Tuning a minibinder against a DUF35 domain-containing protein

The target was a DUF35 domain-containing protein.

Target sequence: MGEEEPGIIRETISLPYRWTAGPVGVRFLKTIKDKKIMGTLCPKCRRVLVPARGFCPRCFVDTTEWVEVSDKGTLKSFTLINYSFTGQPKNPPYLIGMIQLDKADTCFFHFLGGIDLSDIEKACKEVRIGMRVQALWKEKREGKITDIEHFEPITEG

Starting binder: GELTADEIIEEGARLLGKGKPEEAIEYLRERIENPELFSMLQLMMIHALIQQGKYEQAIAVLDEIEEQYGAADDLEFQYIRARARALYEFYNQ

All structures and effects on binding described here came from computer prediction, not from laboratory experiments.

The first mutant combined P35L, E36Y, S39F and L41M. The binder's Pro35 had grazed target Thr20, Glu36 had touched target Arg53 and Gly54, Ser39 target Trp19, and Leu41 target Pro57 and Phe60. The predicted outcome was a loss of affinity, so the starting design remained the running best. The binder docked differently, with Tyr36 on target Ile13 and Met41 on target Ile96, His110 and Phe111. Perhaps the bulkier helix no longer fitted its original site.

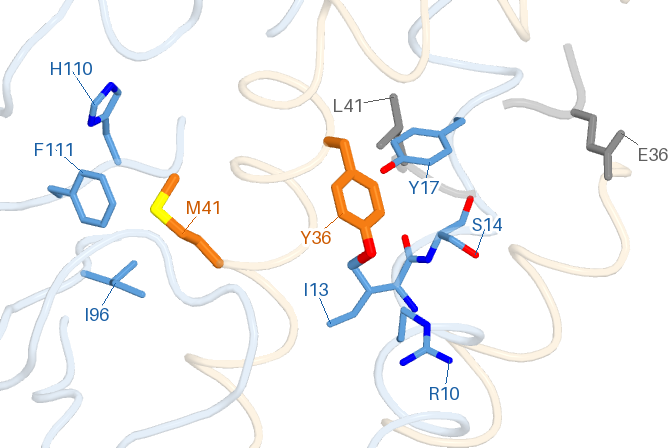
E36Y and L41M near target Ile13, Ile96, His110 and Phe111, with the old binder overlaid on the new pose, old side chains gray, new ones orange and target residues blue. These views use one predicted model apiece and draw its polar contacts as dashes; a bond that most other predictions lack is treated as absent in the text.

Next came E36D, M44Q, A72E and A82L. Besides the Glu36 contacts, these involved Met44 on target Pro57, Ala72 on target Phe85 and Gly87, and Ala82 on target Tyr83. This mutant was expected to bind far more weakly than the running best. No reliable pose emerged, leaving the cause unresolved.

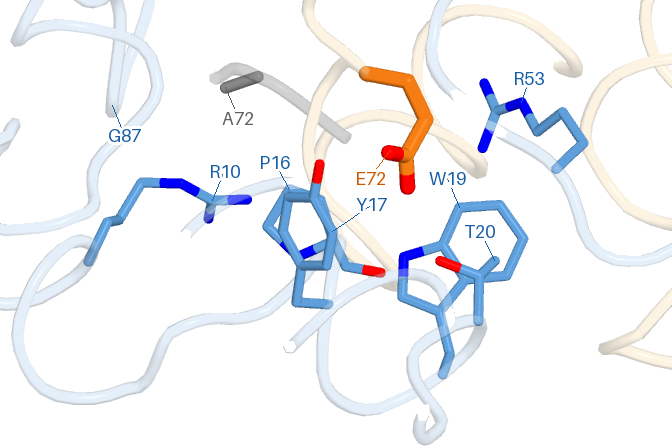
A72E overlaid on the earlier pose, near target Trp19, Arg53 and Gly87.

S39F and L41I changed the binder residues resting on target Trp19 and on target Pro57 and Phe60, respectively. The prediction was a much worse binder. The pose shifted, and neither new residue held a steady contact. Phenylalanine may have been too large, or isoleucine, which branches near the backbone, the wrong shape.

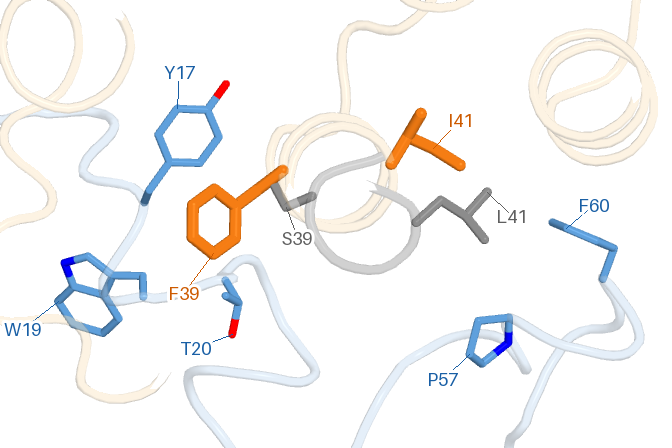
S39F and L41I with target Trp19, Pro57 and Phe60.

Another mutant carried I8A, M40D, A72E and F77Y. The binder's Ile8 had touched target Phe60, Met40 target Arg53 and Pro57, and Ala72 target Phe85 and Gly87, while Phe77 had no steady partner. Predicted affinity slipped. Asp40 formed salt bridges with target Arg18 and Arg53, and Glu72 and Tyr77 met target Trp19, but Ala8 lost contact. The forfeited packing may have outweighed the new charge pairs.

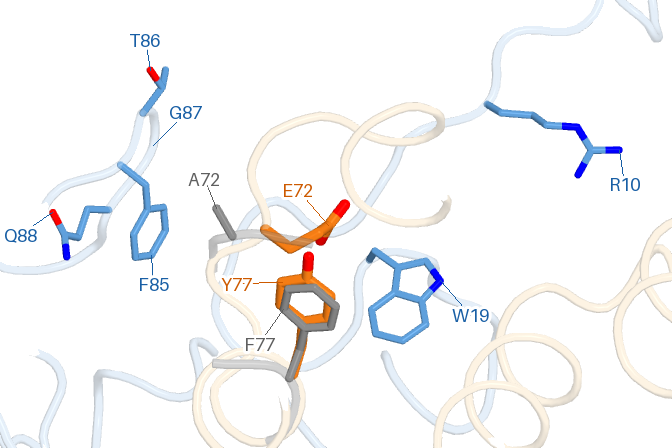
A72E and F77Y with target Trp19, Phe85 and Gly87.

A72P and Y79A altered the binder's loop alanine beside target Phe85 and a tyrosine that lay across target Ser77, Phe78, Thr79, Ile96, Met98 and Phe109, hydrogen-bonding to Ser77. With these, the binder was expected to bind far less tightly. It found no convincing pose. Removing the ring probably emptied a broad contact, although proline could also have strained the loop.

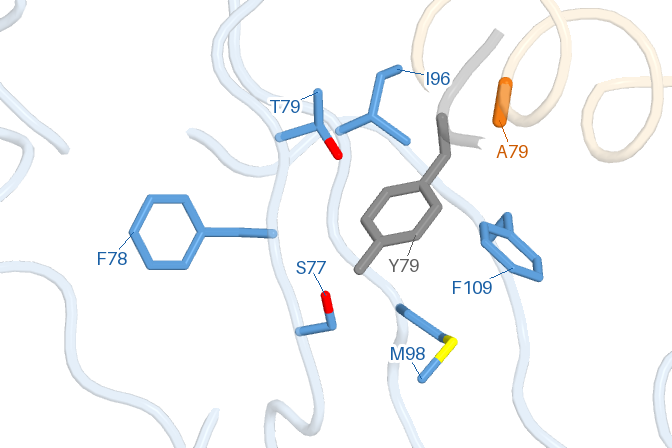
Y79A with target Ser77, Phe78, Thr79, Ile96, Met98 and Phe109.

For S39A and E76K, where the binder's serine had touched target Trp19 and its glutamate target Phe109, the predicted outcome was a large loss of affinity. The placement became uncertain. Reversing a charge near the target's arginines was a plausible cause, though it was not tested alone.

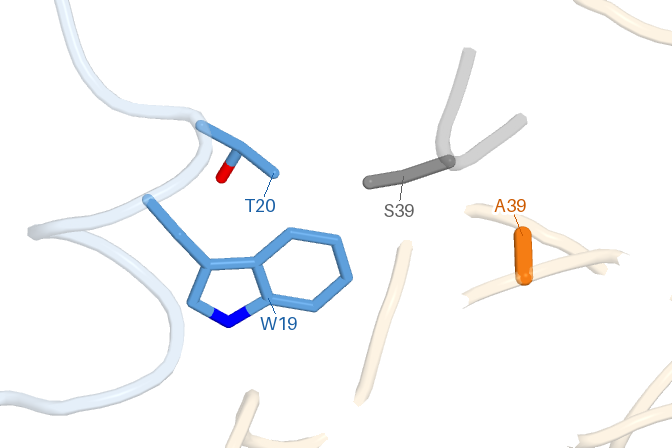
S39A overlaid on the earlier pose, beside target Trp19 and Thr20.

L37F, L75F, Y79F and A82L followed. The binder's Leu37 had rested on target Phe55 and Pro57, Leu75 on target Phe109, His110 and Phe111, Tyr79 on the strands around target Met98, and Ala82 on target Tyr83. Binding was expected to be much weaker than for the running best. No dependable complex formed, possibly because three enlarged side chains crowded the interface.

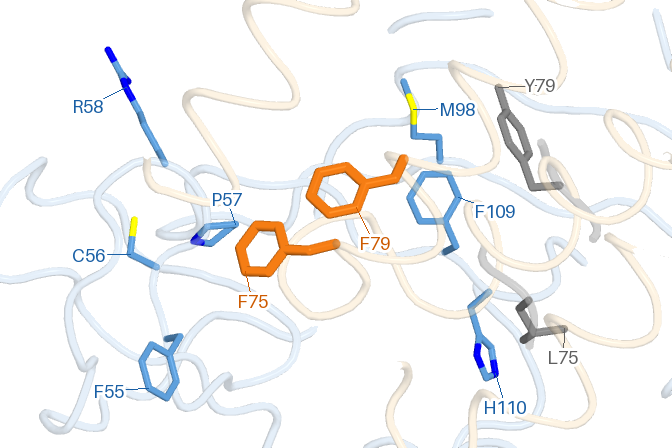
Y79F and L75F overlaid on the earlier pose, near target Pro57, Met98, Phe109 and His110.

N34H and L41K replaced the binder's contacts with target Phe55 and with target Pro57 and Phe60. The result was a far worse predicted binder. The pose moved, neither new residue kept a partner, and the binder's Met40 left target Arg53. A charged lysine probably suited that nonpolar patch poorly.

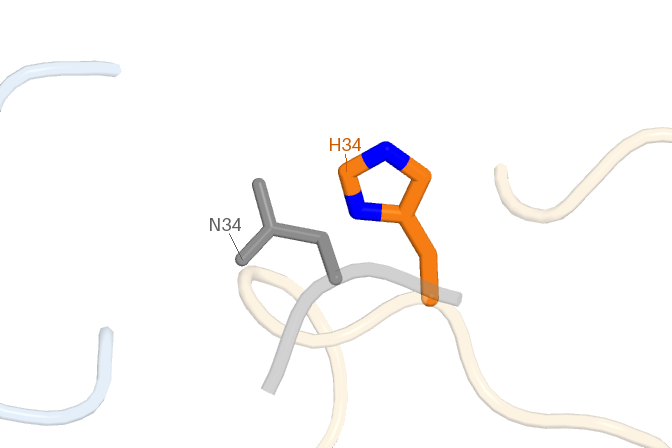
N34H with the old binder overlaid on the new pose and no target residue close enough to draw.

Then came N34D, L37E, E76D and A82I. The binder's Asn34 and Leu37 had shared target Phe55, Glu76 had touched target Phe109, and Ala82 target Tyr83. Modelled affinity fell steeply, and no trustworthy pose remained. Two new acids beside an aromatic ring may have been costly, since burying charge means stripping away its water.

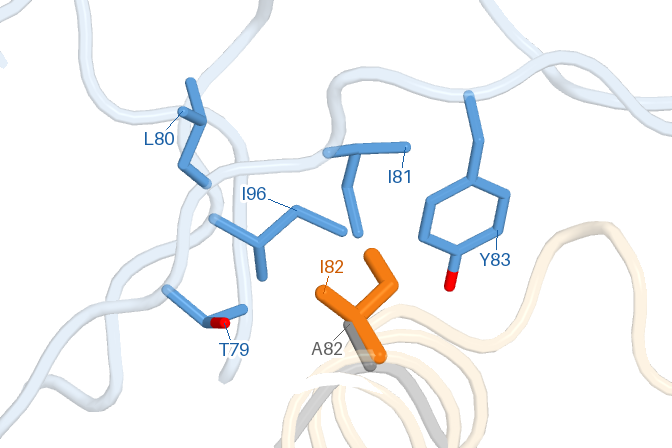
A82I overlaid on the earlier pose, near target Ile81 and Tyr83.

The next mutant brought together M40D, M44Q, E67A and Y79F. Both binder methionines had touched target Pro57, with Met40 also on target Arg53. Glu67 had no steady contact, and Tyr79 had hydrogen-bonded to target Ser77. The binder was now expected to bind more tightly, and all four substitutions were carried forward in a new running best.

Asp40 paired with target Arg18 and Arg53, Gln44 only brushed target Pro57, and Ala67 stayed clear. Phe79 kept the tyrosine's packing without its hydrogen bond, and the binder's Ser39 moved from target Trp19 to Tyr17 and Arg18. Complementary charge and a preserved ring offered a likely explanation. Yet M40D, M44Q and Y79F had each appeared in a losing mutant, so context mattered and none earned sole credit.

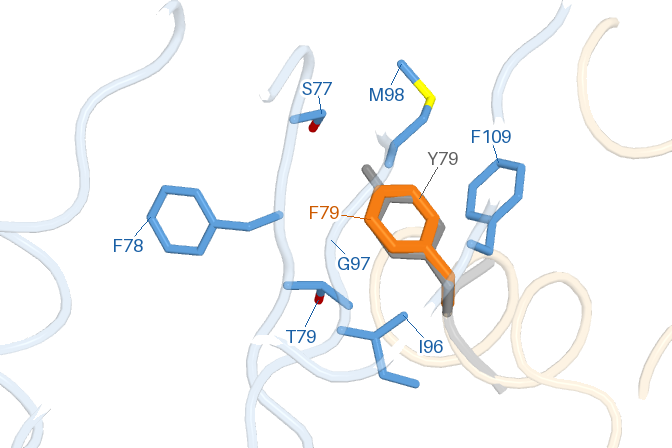
Y79F with target Ser77, Phe78, Thr79, Ile96, Met98 and Phe109.

On that background came A71F, E76D, Q78E and F79I. The binder's Ala71 had touched target Tyr17, Glu76 had formed a salt bridge with target Arg18, Gln78 had met target Phe85, and Phe79 had covered the strands. The predicted outcome was a large loss of affinity, with no credible pose. Aspartate may have fallen short of the arginine, and isoleucine may have covered less than the ring.

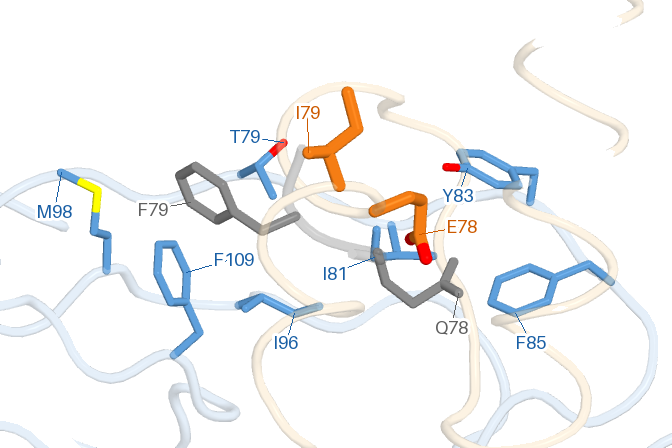
F79I and Q78E overlaid on the earlier pose, near target Phe85, Ile96, Met98 and Phe109.

Q42E and F90L changed a binder glutamine hydrogen-bonded to target Tyr17 and a phenylalanine with no steady target contact. This mutant was expected to bind far more weakly than the running best. Its pose was unreliable, and the contacts could not show which substitution was responsible.

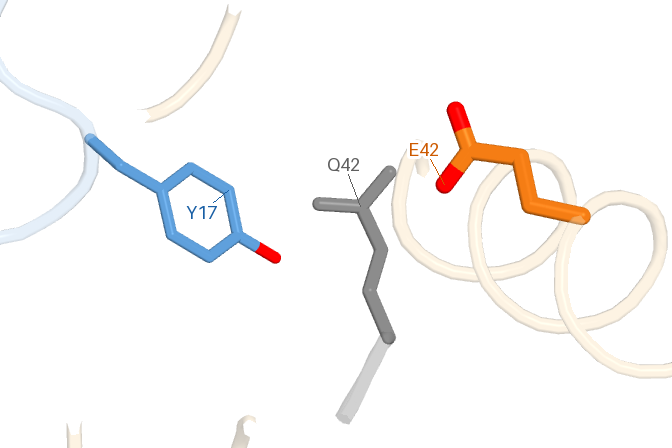
Q42E overlaid on the earlier pose, beside target Tyr17.

In K20F with R83E, the binder's lysine had lacked a steady partner, while its arginine had hydrogen-bonded to target Ser77 and the backbone of target Phe78. The prediction was a worse binder. The pose shifted and neither replacement engaged the target. Glutamate cannot donate hydrogen bonds as arginine does, which probably removed an anchor.

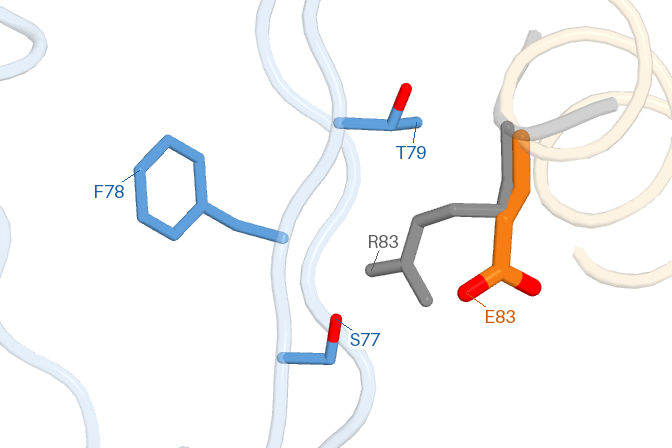
R83E with target Ser77, Phe78 and Thr79.

G19E was then paired with Q42E. The binder's Gly19 had made no steady contact, and Gln42 had its hydrogen bond to target Tyr17. Predicted affinity climbed, and both substitutions entered the running best. Glu19 stayed off the target and Glu42 only grazed target Tyr17, so their own contacts did not explain the gain. Elsewhere, the binder's Leu16 and Ala24 replaced Ala5 and Ile8 on target Phe60, and its Tyr27 reached target Phe55. That repacking may have helped. The earlier loss with Q42E now pointed toward F90L or the absence of G19E.

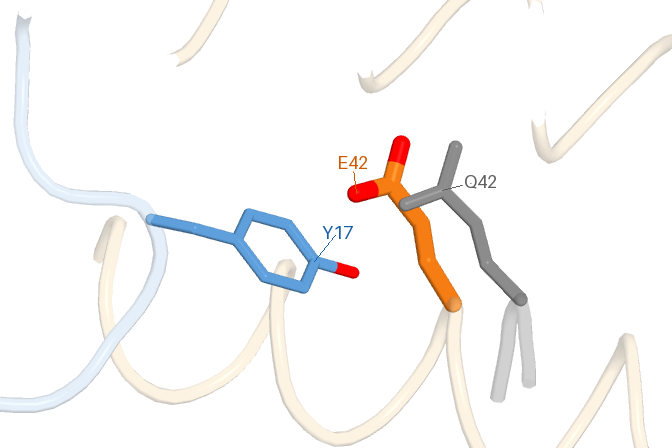
Q42E with target Tyr17.

L16V, E36M, L75Q and R83Q came next. The binder's Leu16 had touched target Phe60, Glu36 had hydrogen-bonded to the backbone of target Val24 and Gly25, Leu75 had lain against target Ile96, His110 and Phe111, and Arg83 had held target Ser77 and Phe78. The binder was expected to bind far less tightly. No secure pose emerged, plausibly because packing and hydrogen bonds were disturbed together.

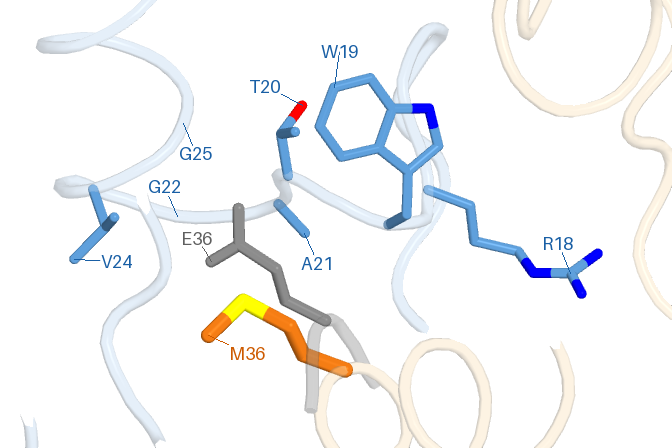
E36M with target Gly22, Val24 and Gly25.

The overall best therefore carried G19E, M40D, Q42E, M44Q, E67A and Y79F. It had a confidently modelled interface and far better predicted binding than the starting design.

Final binder: GELTADEIIEEGARLLGKEKPEEAIEYLRERIENPELFSDLELQMIHALIQQGKYEQAIAVLDEIEAQYGAADDLEFQFIRARARALYEFYNQ

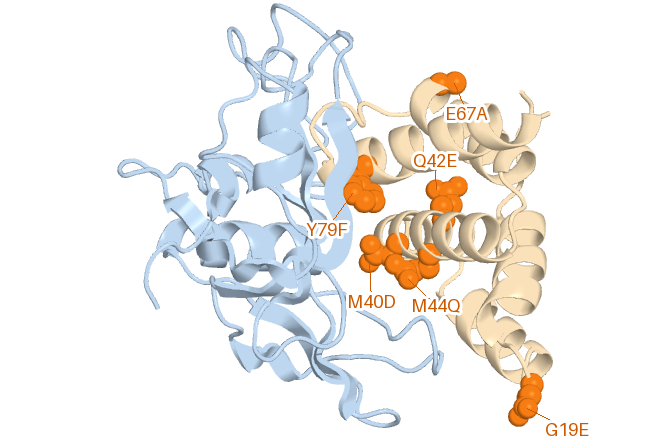
The whole final complex, with the target pale blue, the binder pale orange and side chains that differ from the start as orange spheres.

The predictions favored an aromatic ring at binder position 79 and leucine at 75, covering the target strands around Ile96, Met98, Phe109 and Phe111. They also favored hydrophobic packing on target Phe55 and Phe60, supplied by the binder's Leu16, Ala24, Tyr27, Leu28, Leu37 and Leu41. Target Arg18 drew acidic partners at binder positions 40, 74 and 76. Hydrogen bonds completed the fit, from binder Glu36 to the backbone of target Val24 and Gly25, and from binder Arg83 to target Ser77 and Phe78.

The predictions disfavored mutants that removed the ring at binder position 79, enlarged Ala82, put phenylalanine at 39, or replaced Leu37, Leu41, Ala72, Leu75, Glu76 or Arg83. Because every substitution came with others, these preferences remained inferences from combinations.